Our target is the sigma 54 modulation protein/S30EA ribosomal protein from Spirochaetales: MTKNVSAVGFDFEKKQSDMIETKLKRIAYAEDLIVDFTMRVKYDKEYSFDATFNFRWGTQGHVTSRDYSFDAGLNKLMDTLDTKIKKEKDKIQDHTK

Our starting binder is a nanobody: QWQLVESGGGLVQAGGSLRLSCTASGRVSNIYAMGWYRQTAGNEREWVAYIYSNGLTAYADSVKGRFTISRDNAKNTVYLQMNSLKPEDTAVYYCAAEVILGKTRGFKYLYESWGQGTPVTVSS

Structure prediction before any mutation:
């Protein structure tokens, strides 16, 4: 999986960068399922997280979150992301039954 | 010192097609991505599509299969081919470009610039 993470219009603080590196480990199980993962973070009074990812089987997923807290917004994104990956994986497995 | 110039908007019947274009003019380097957002009255801008410098494309779920983004690197121009248009696609379409300002620990730091918008109206 190729991972691209960016801050749009601001620079990540060290604590924020460390959190991103740590939280992305939650999708390590999907390393063989996802070809590329792109997350962009914006700040305008609150943090907005936007993640786009392409599966090996050709479908694309997209998830977003917002929060005034960076930590809470990132956790929400990771929870939504995990759910989306598992649902898309289940769709492929259901078609092989 | 650089700007985005959009064109191609207009009025079209449902089921029809439009092609938007956007050119990055002036002195600009290190473009990471170019793409499109759209906005309806009273709502926030919604992401539509991006094309990255390596040619990778990404689309919002609402436009997948109907819209195609492409790029002419020689002209610093991005195109959005919009097919099978629906009334809910009516919006002002904004071109956006992201420029790499720096990198740290594998993270990219981007500056995002916007065009002035081109209106698209899809009548039923």
């Amino acid at each position: 999986m190729t991972k691209n993470v960016s801050a749009v219009g601001f620079d990540f603080e060290k604590k924020q960068s460390d959190m991103i590196e740590t939280k992305l480990k939650r999708i390590a199980y999907a390393e063989d399922l996802i070809v590329d993962f792109t997350m962009r973070v914006k700040y305008d009074k609150e943090y907005s997280f936007d993640a786009t990812f392409n599966f090996r089987w050709g479908t694309q997923g997209h998830v977003t979150s917002r929060d005034y807290s960076f930590d809470a917004g990132l956790n929400k994104l990771m929870d939504t992301l995990d759910t989306k990956i598992k649902k898309e994986k289940d769709k492929i497995q259901d078609h092989t039954k | 010192q650089w700007q985005l110039v959009e064109s191609g908007g207009g009025l079209v019947q449902a089921g029809g097609s439009l092609r938007l274009s956007c050119t990055a003019s002036g002195r600009v380097s290190n473009i990471y991505a170019m793409g499109w957002y759209r906005q309806t009255a009273g709502n926030e801008r919604e992401w539509v599509a991006y094309i990255y410098s390596n040619g990778l494309t990404a689309y919002a779920d609402s436009v997948k299969g109907r819209f195609t983004i492409s790029r002419d690197n020689a002209k610093n121009t991005v195109y959005l081919q919009m097919n099978s248009l629906k009334p809910e696609d009516t919006a002002v379409y904004y071109c956006a470009a992201e420029v790499i300002l720096g990198k740290t620990r594998g993270f990219k730091y981007l500056y995002e610039s916007w065009g002035q918008g081109t209106p698209v109206t899809v009548s039923s």

The site spans the target's β-sheet, the loop from Gly9 to Glu13, and the helix that follows. The binder's CDR3 runs alongside the target strand from Asn4 to Val8, pairing backbone to backbone. CDR2 and framework residues lie across the sheet, meeting target residues such as Arg40, Lys42 and Gln60.

Residues are numbered sequentially along each chain, with no antibody scheme. Nothing here is measured: every structure and every effect on binding is a computational prediction. We compare each mutant with the best design so far, which I'll call the parent.

Let's begin with Leu110→Glu, in CDR3. The leucine rests against the target's Ser6 and Val8, while its backbone hydrogen-bonds to Ala7 and Gly9. With this edit, the binder is predicted to end up binding far worse. No reliable binding pose emerges, so there are no new contacts to inspect. Probably a charged group is costly to bury beside the paired strands.

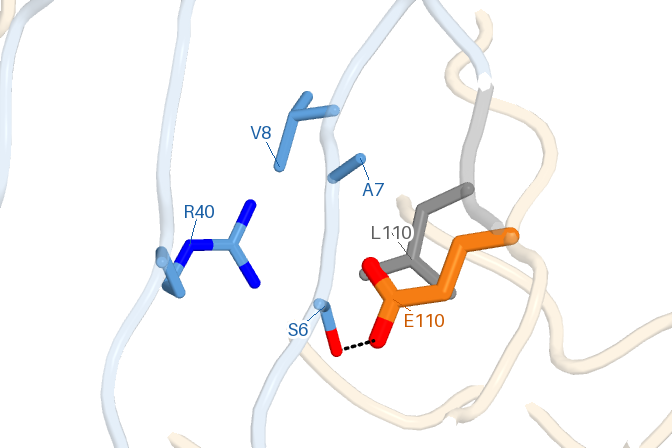
Leu110→Glu, with the old side chain in gray, the new one in orange, and target Ser6, Ala7, Val8 and Arg40 in blue. These views use one predicted model apiece and draw its polar contacts as dashes; the text follows the consensus of the predictions, so the two can differ.

Arg105→Pro changes a CDR3 residue that forms salt bridges with Asp18 and Glu21 on the target helix and sits near the like charge of Lys14. The prediction is that proline renders the binder far less potent than the parent. The complex becomes uncertain. Proline both removes a long side chain and constrains the backbone, and either could be responsible.

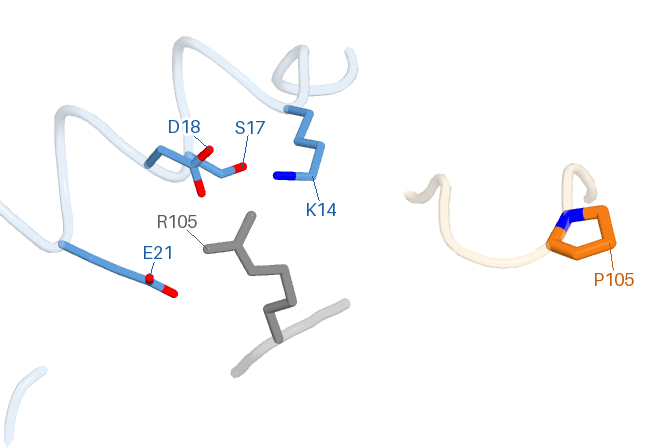
Arg105→Pro, laid onto the parent's pose, with target Lys14, Ser17, Asp18 and Glu21.

Now consider Tyr109→Phe. This CDR3 tyrosine touches the target's Ala7, Asp11 and Phe12. After the edit, the computed affinity is much lower, and the binder has no dependable placement. Only a hydroxyl is gone, and the parent's contacts don't explain so large an effect. One possibility is that this spot beside Asp11 prefers a side chain with a polar tip.

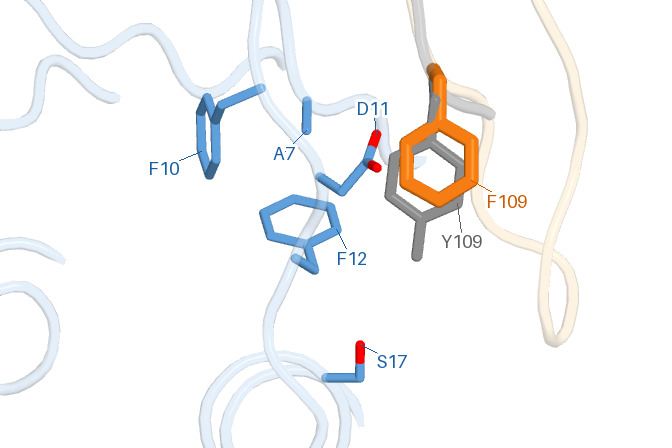
Tyr109→Phe beside target Ala7, Phe10, Asp11 and Phe12.

Leu110→Trp puts a large aromatic ring where leucine meets the target's Ser6 and Val8. This mutant ends up binding far worse in the prediction, with no clear pose. I suspect the ring is too bulky to let the two backbones pair. Being hydrophobic is apparently not enough here.

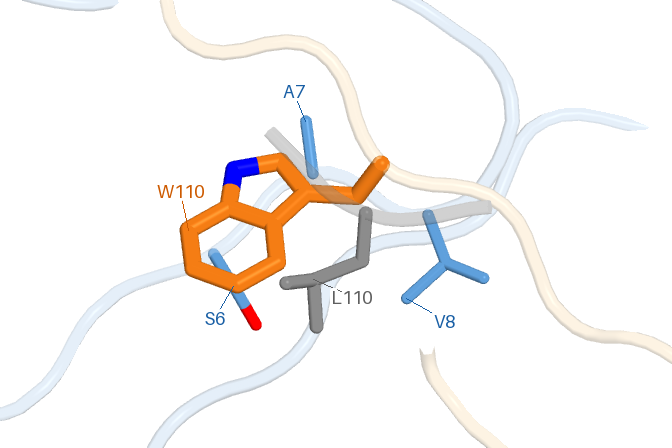
Leu110→Trp, overlaid on the parent's pose, with target Ser6, Ala7 and Val8.

Farther along CDR3 comes Glu112→Asp. The glutamate lies against the target's Val8 and makes a salt bridge with Lys42. Aspartate is expected to leave the binder much less potent, and its position on the target is unresolved. The charge is unchanged but the side chain is one carbon shorter, which suggests that reach matters.

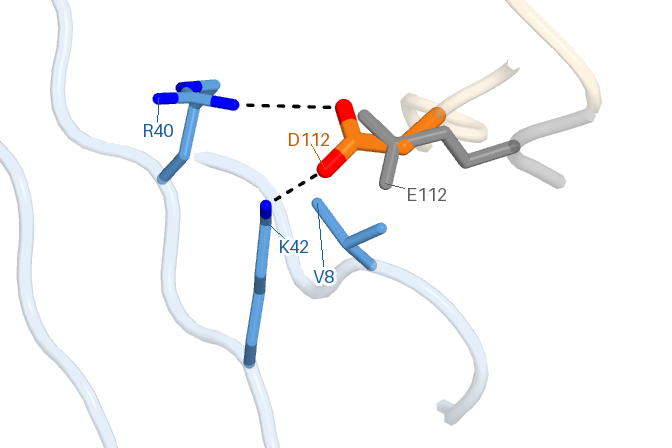
Glu112→Asp near target Val8, Arg40 and Lys42.

With Lys108→His we are in the paired stretch of CDR3. The lysine hydrogen-bonds to the target's Asn4, touches Ser6, and pairs its backbone with Val5 and Ala7. After this edit, predicted affinity falls sharply, and no trustworthy complex forms. A short, mostly neutral ring may be unable to lie along the strand as lysine does.

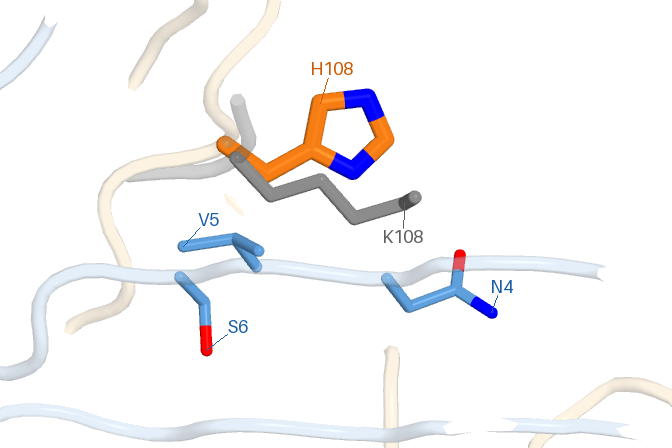
Lys108→His, placed in the parent's pose, with target Asn4, Val5 and Ser6.

Glu112→Leu offers a hydrophobic side chain in place of the glutamate that contacts the target's Val8 and Lys42. The modelled binder ends up binding far worse, without a settled pose. Leucine could in principle cover Val8, but it cannot pair with the charge of Lys42, and that is a likely cost.

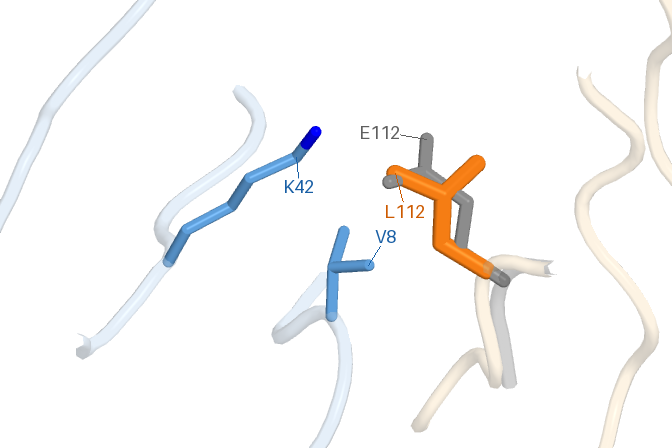
Glu112→Leu, laid onto the parent's pose, with target Val8 and Lys42.

Next is Phe107→Asn. This CDR3 ring nestles between the target's strand and helix, among Val5, Phe12, Ser17, Ile20 and Glu21. Asparagine is predicted to make the binder far less potent, and we get no credible arrangement of the pair. A small polar amide presumably leaves this largely hydrophobic pocket unfilled.

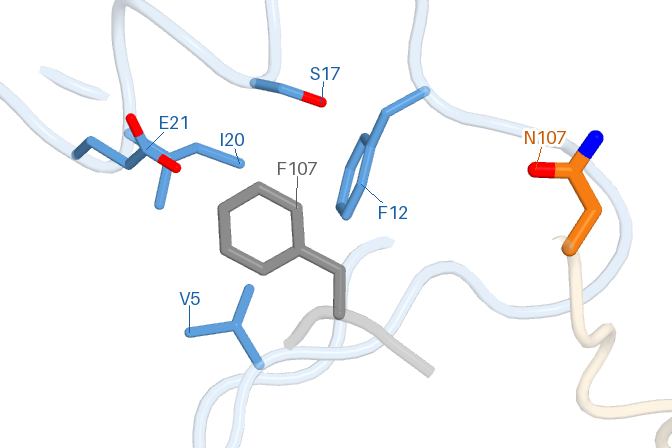
Phe107→Asn, overlaid on the parent's pose, with target Val5, Phe12, Ser17, Ile20 and Glu21.

Over in CDR2, Tyr59→Asn changes a residue whose backbone hydrogen-bonds to the target's Gln60. After the edit, the computed affinity is about the same, and we keep the parent. Asn59 only grazes Gln60, while the binder's Arg105 picks up a contact with the target's Ser17. The tyrosine ring seems to contribute little, as we might expect when the contact runs through the backbone.

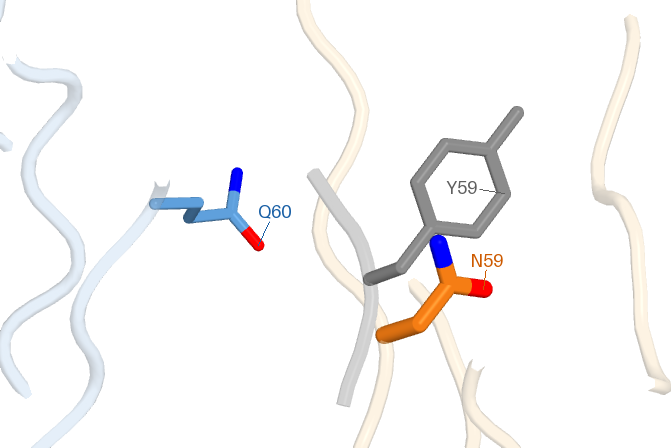
Tyr59→Asn beside target Gln60.

Phe107→Ile puts a branched hydrophobic side chain where the ring sits among the target's Val5, Phe12 and Ile20. Here the binder is predicted to bind much worse, and its pose is in doubt. The pocket probably needs the length and flat shape of phenylalanine as well as its oily character.

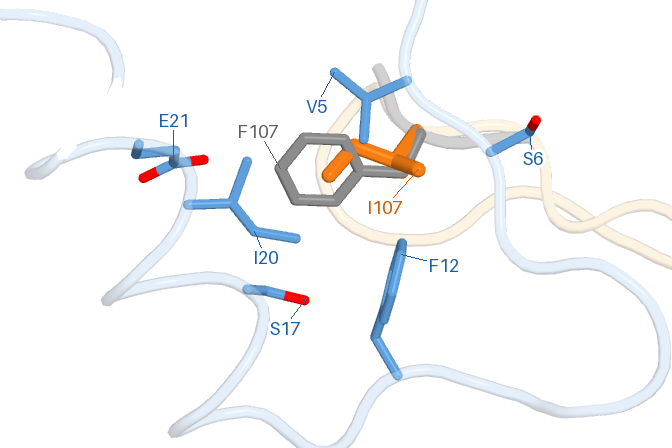
Phe107→Ile, placed in the parent's pose, with target Val5, Phe12, Ser17 and Ile20.

At the base of CDR3 we have Glu98→His. The glutamate forms a salt bridge with Arg40 on the target's sheet. By prediction, histidine renders the binder far less potent than the parent. No convincing pose appears. My reading is that histidine gives up the charge pair and supplies too little in exchange.

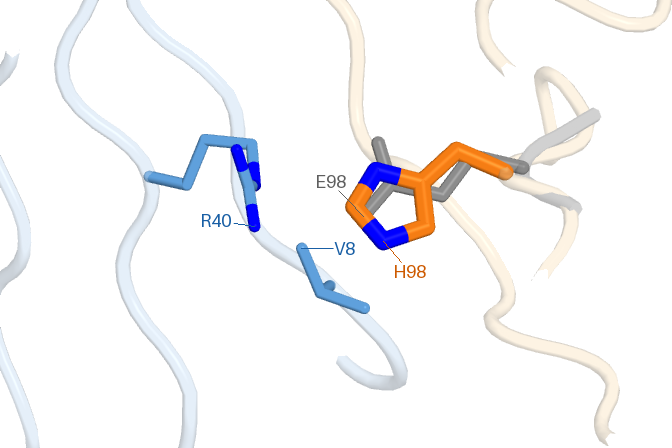
Glu98→His, laid onto the parent's pose, with target Val8 and Arg40.

Lys108→Arg exchanges one positive residue for another, where the binder runs along the target from Asn4 to Ala7. After the swap, the modelled affinity is far lower, and the complex is poorly defined. So charge alone doesn't account for the preference for lysine. Arginine's broad tip may fit badly beside Asn4 and Ser6.

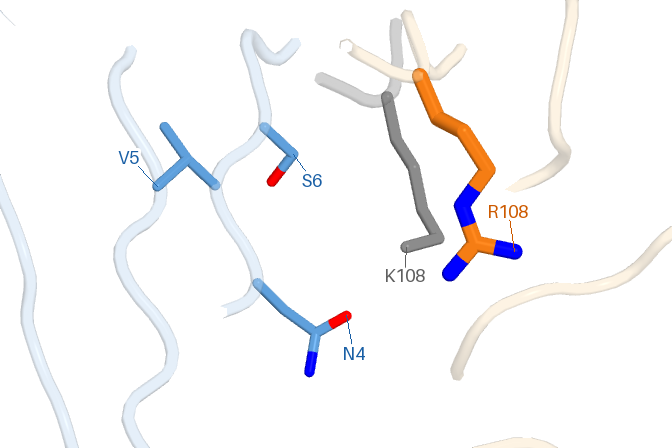
Lys108→Arg, overlaid on the parent's pose, with target Asn4, Val5 and Ser6.

Phe107→Val again replaces the ring that reaches the target's Val5, Phe12 and Ile20. Valine is expected to leave the binder much less potent, and it yields no reliable pose. It is smaller still than isoleucine, which fits the idea that this pocket has to be filled.

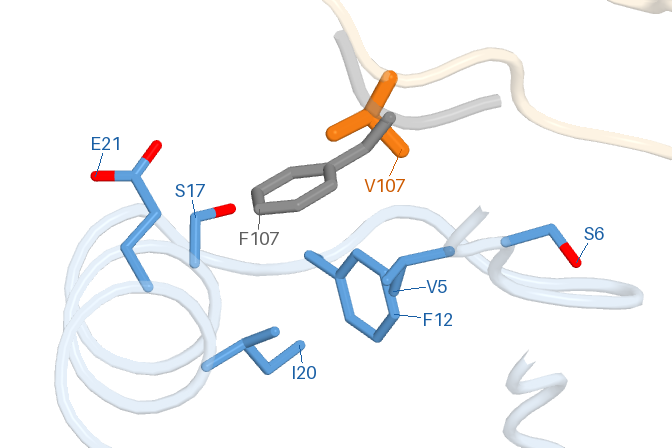
Phe107→Val, placed in the parent's pose, with target Val5, Phe12, Ser17 and Ile20.

Glu112→Tyr sets a polar aromatic where glutamate touches the target's Val8 and pairs with Lys42. This binder ends up far worse in predicted binding, with its placement uncertain. Taken with aspartate and leucine, the result suggests that position 112 needs negative charge and sufficient length together.

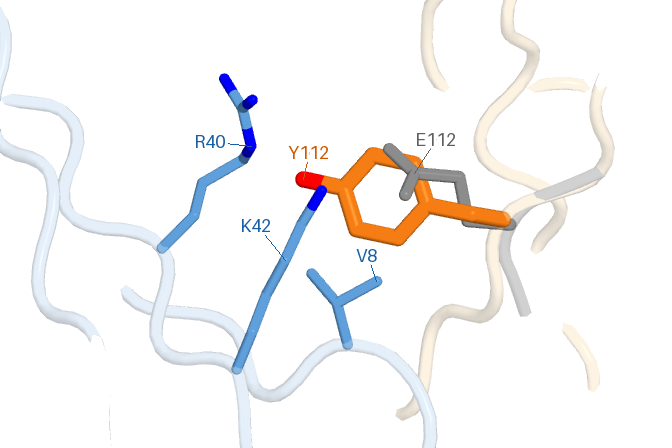
Glu112→Tyr near target Val8, Arg40 and Lys42.

Tyr109→Lys sets a flexible, positive side chain where tyrosine touches the target's Ala7, Asp11 and Phe12. Lysine is predicted to render the binder more potent, and this mutant becomes the parent. Lys109 gives up the contacts with Ala7 and Phe12, but stays against Asp11 and forms a salt bridge with it. The binder's Arg105 also gains contact with the target's Ser17. A charge partner probably suits this acidic spot on the loop better than a ring does.

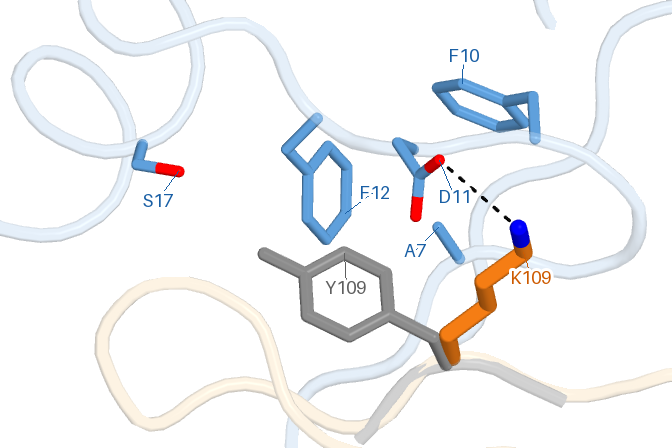
Tyr109→Lys beside target Ala7, Phe10, Asp11 and Phe12.

On that parent, Gly106→Thr adds a side chain to a CDR3 residue with no consistent target contact. After the edit, the computed affinity is much lower. Threonine finds no lasting contact either, and its neighbors let go: Arg105 loses the target's Ser17, Lys108 loses Ser6, and Glu112 loses a salt bridge that it makes with Arg40 in this parent. Glycine may permit a loop shape that a branched residue resists.

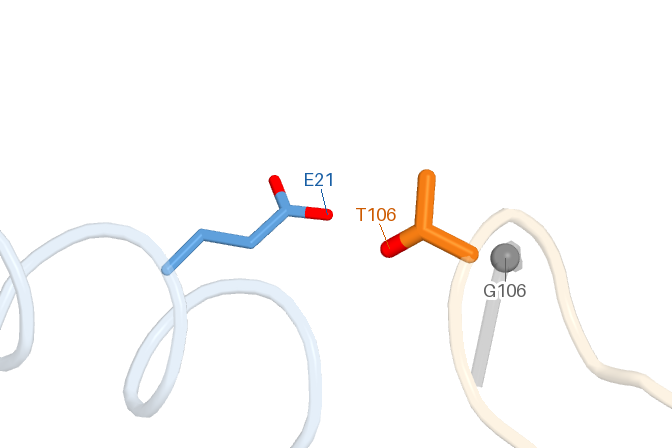
Gly106→Thr with target Glu21.

Glu98→Trp puts a large ring in place of the glutamate that pairs with the target's Arg40. The binder is predicted to end up binding better, so Trp98 joins Lys109 in the parent. The tryptophan lies against the target's Val8 and Arg40. Its broad face plausibly repays the lost salt bridge in a way that the smaller histidine cannot.

The wider interface shifts too, which may contribute. The binder's Tyr50 gains a hydrogen bond to the target's Asp50, the backbone of Tyr59 gains one to Gln60, and Thr104 now touches Asp11. Meanwhile the binder's Tyr37 loses its hydrogen bond to the target's Lys42, Tyr52 comes away from Arg40, and Ala58 leaves the target's Thr52.

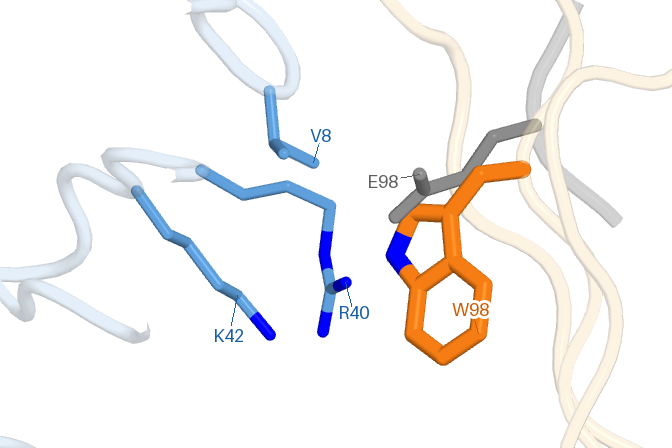
Glu98→Trp near target Val8, Arg40 and Lys42.

Lys109→Tyr restores the original residue while keeping Trp98. In this parent, the lysine touches the target's Phe10 and holds its salt bridge with Asp11. Tyrosine is predicted to make the binder far less potent, and no dependable pose remains. The lysine therefore still matters with Trp98 present, probably through its pairing with Asp11.

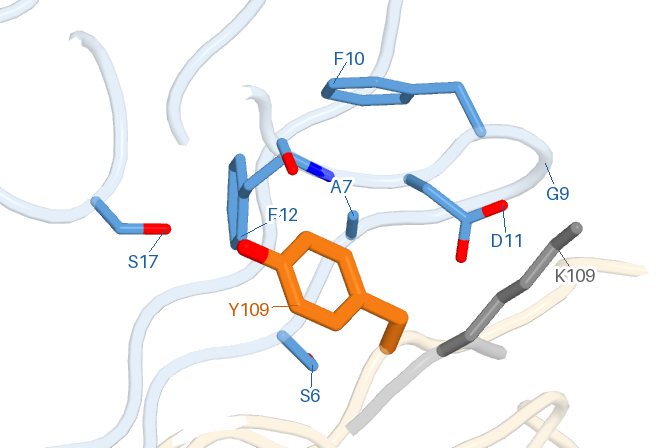
Lys109→Tyr, laid onto the parent's pose, with target Ala7, Phe10, Asp11 and Phe12.

The best design overall is Glu98→Trp + Tyr109→Lys. It is predicted to bind far better than the starting nanobody, though confidence in its modelled interface is only moderate.

Here is its sequence: QWQLVESGGGLVQAGGSLRLSCTASGRVSNIYAMGWYRQTAGNEREWVAYIYSNGLTAYADSVKGRFTISRDNAKNTVYLQMNSLKPEDTAVYYCAAWVILGKTRGFKKLYESWGQGTPVTVSS

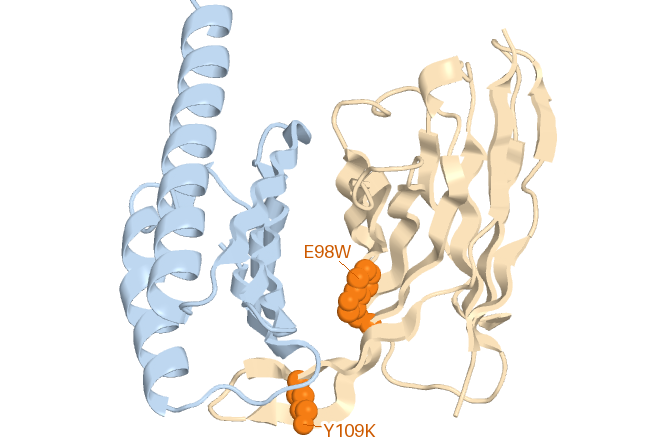
The whole final complex, with the target in pale blue, the binder in pale orange, and the side chains from Glu98→Trp + Tyr109→Lys as orange spheres.

So what does this target want from a binder? The predictions favor a CDR3 that pairs with the target's strand through the backbones of Lys108 and Leu110, with a slender lysine at the first position and a medium-sized hydrophobic side chain at the second. They favor phenylalanine at 107 to fill the pocket between strand and helix, lysine at 109 to meet the target's Asp11, and glutamate at 112 to reach its Lys42. With Lys109 in place, they favor tryptophan at 98, covering the target's Val8 and Arg40. CDR2 and the framework add contacts across the sheet, though only position 59 is probed there, and it tolerates asparagine.

The predictions argue against proline at 105 or threonine in place of Gly106, either of which may distort the loop. They also disfavor smaller side chains at 107, glutamate or tryptophan at 110, uncharged residues at 112, histidine at 98, and phenylalanine or tyrosine at 109. And they counsel care with edits that look conservative: along this paired loop, even arginine for Lys108 or aspartate for Glu112 carries a large predicted cost.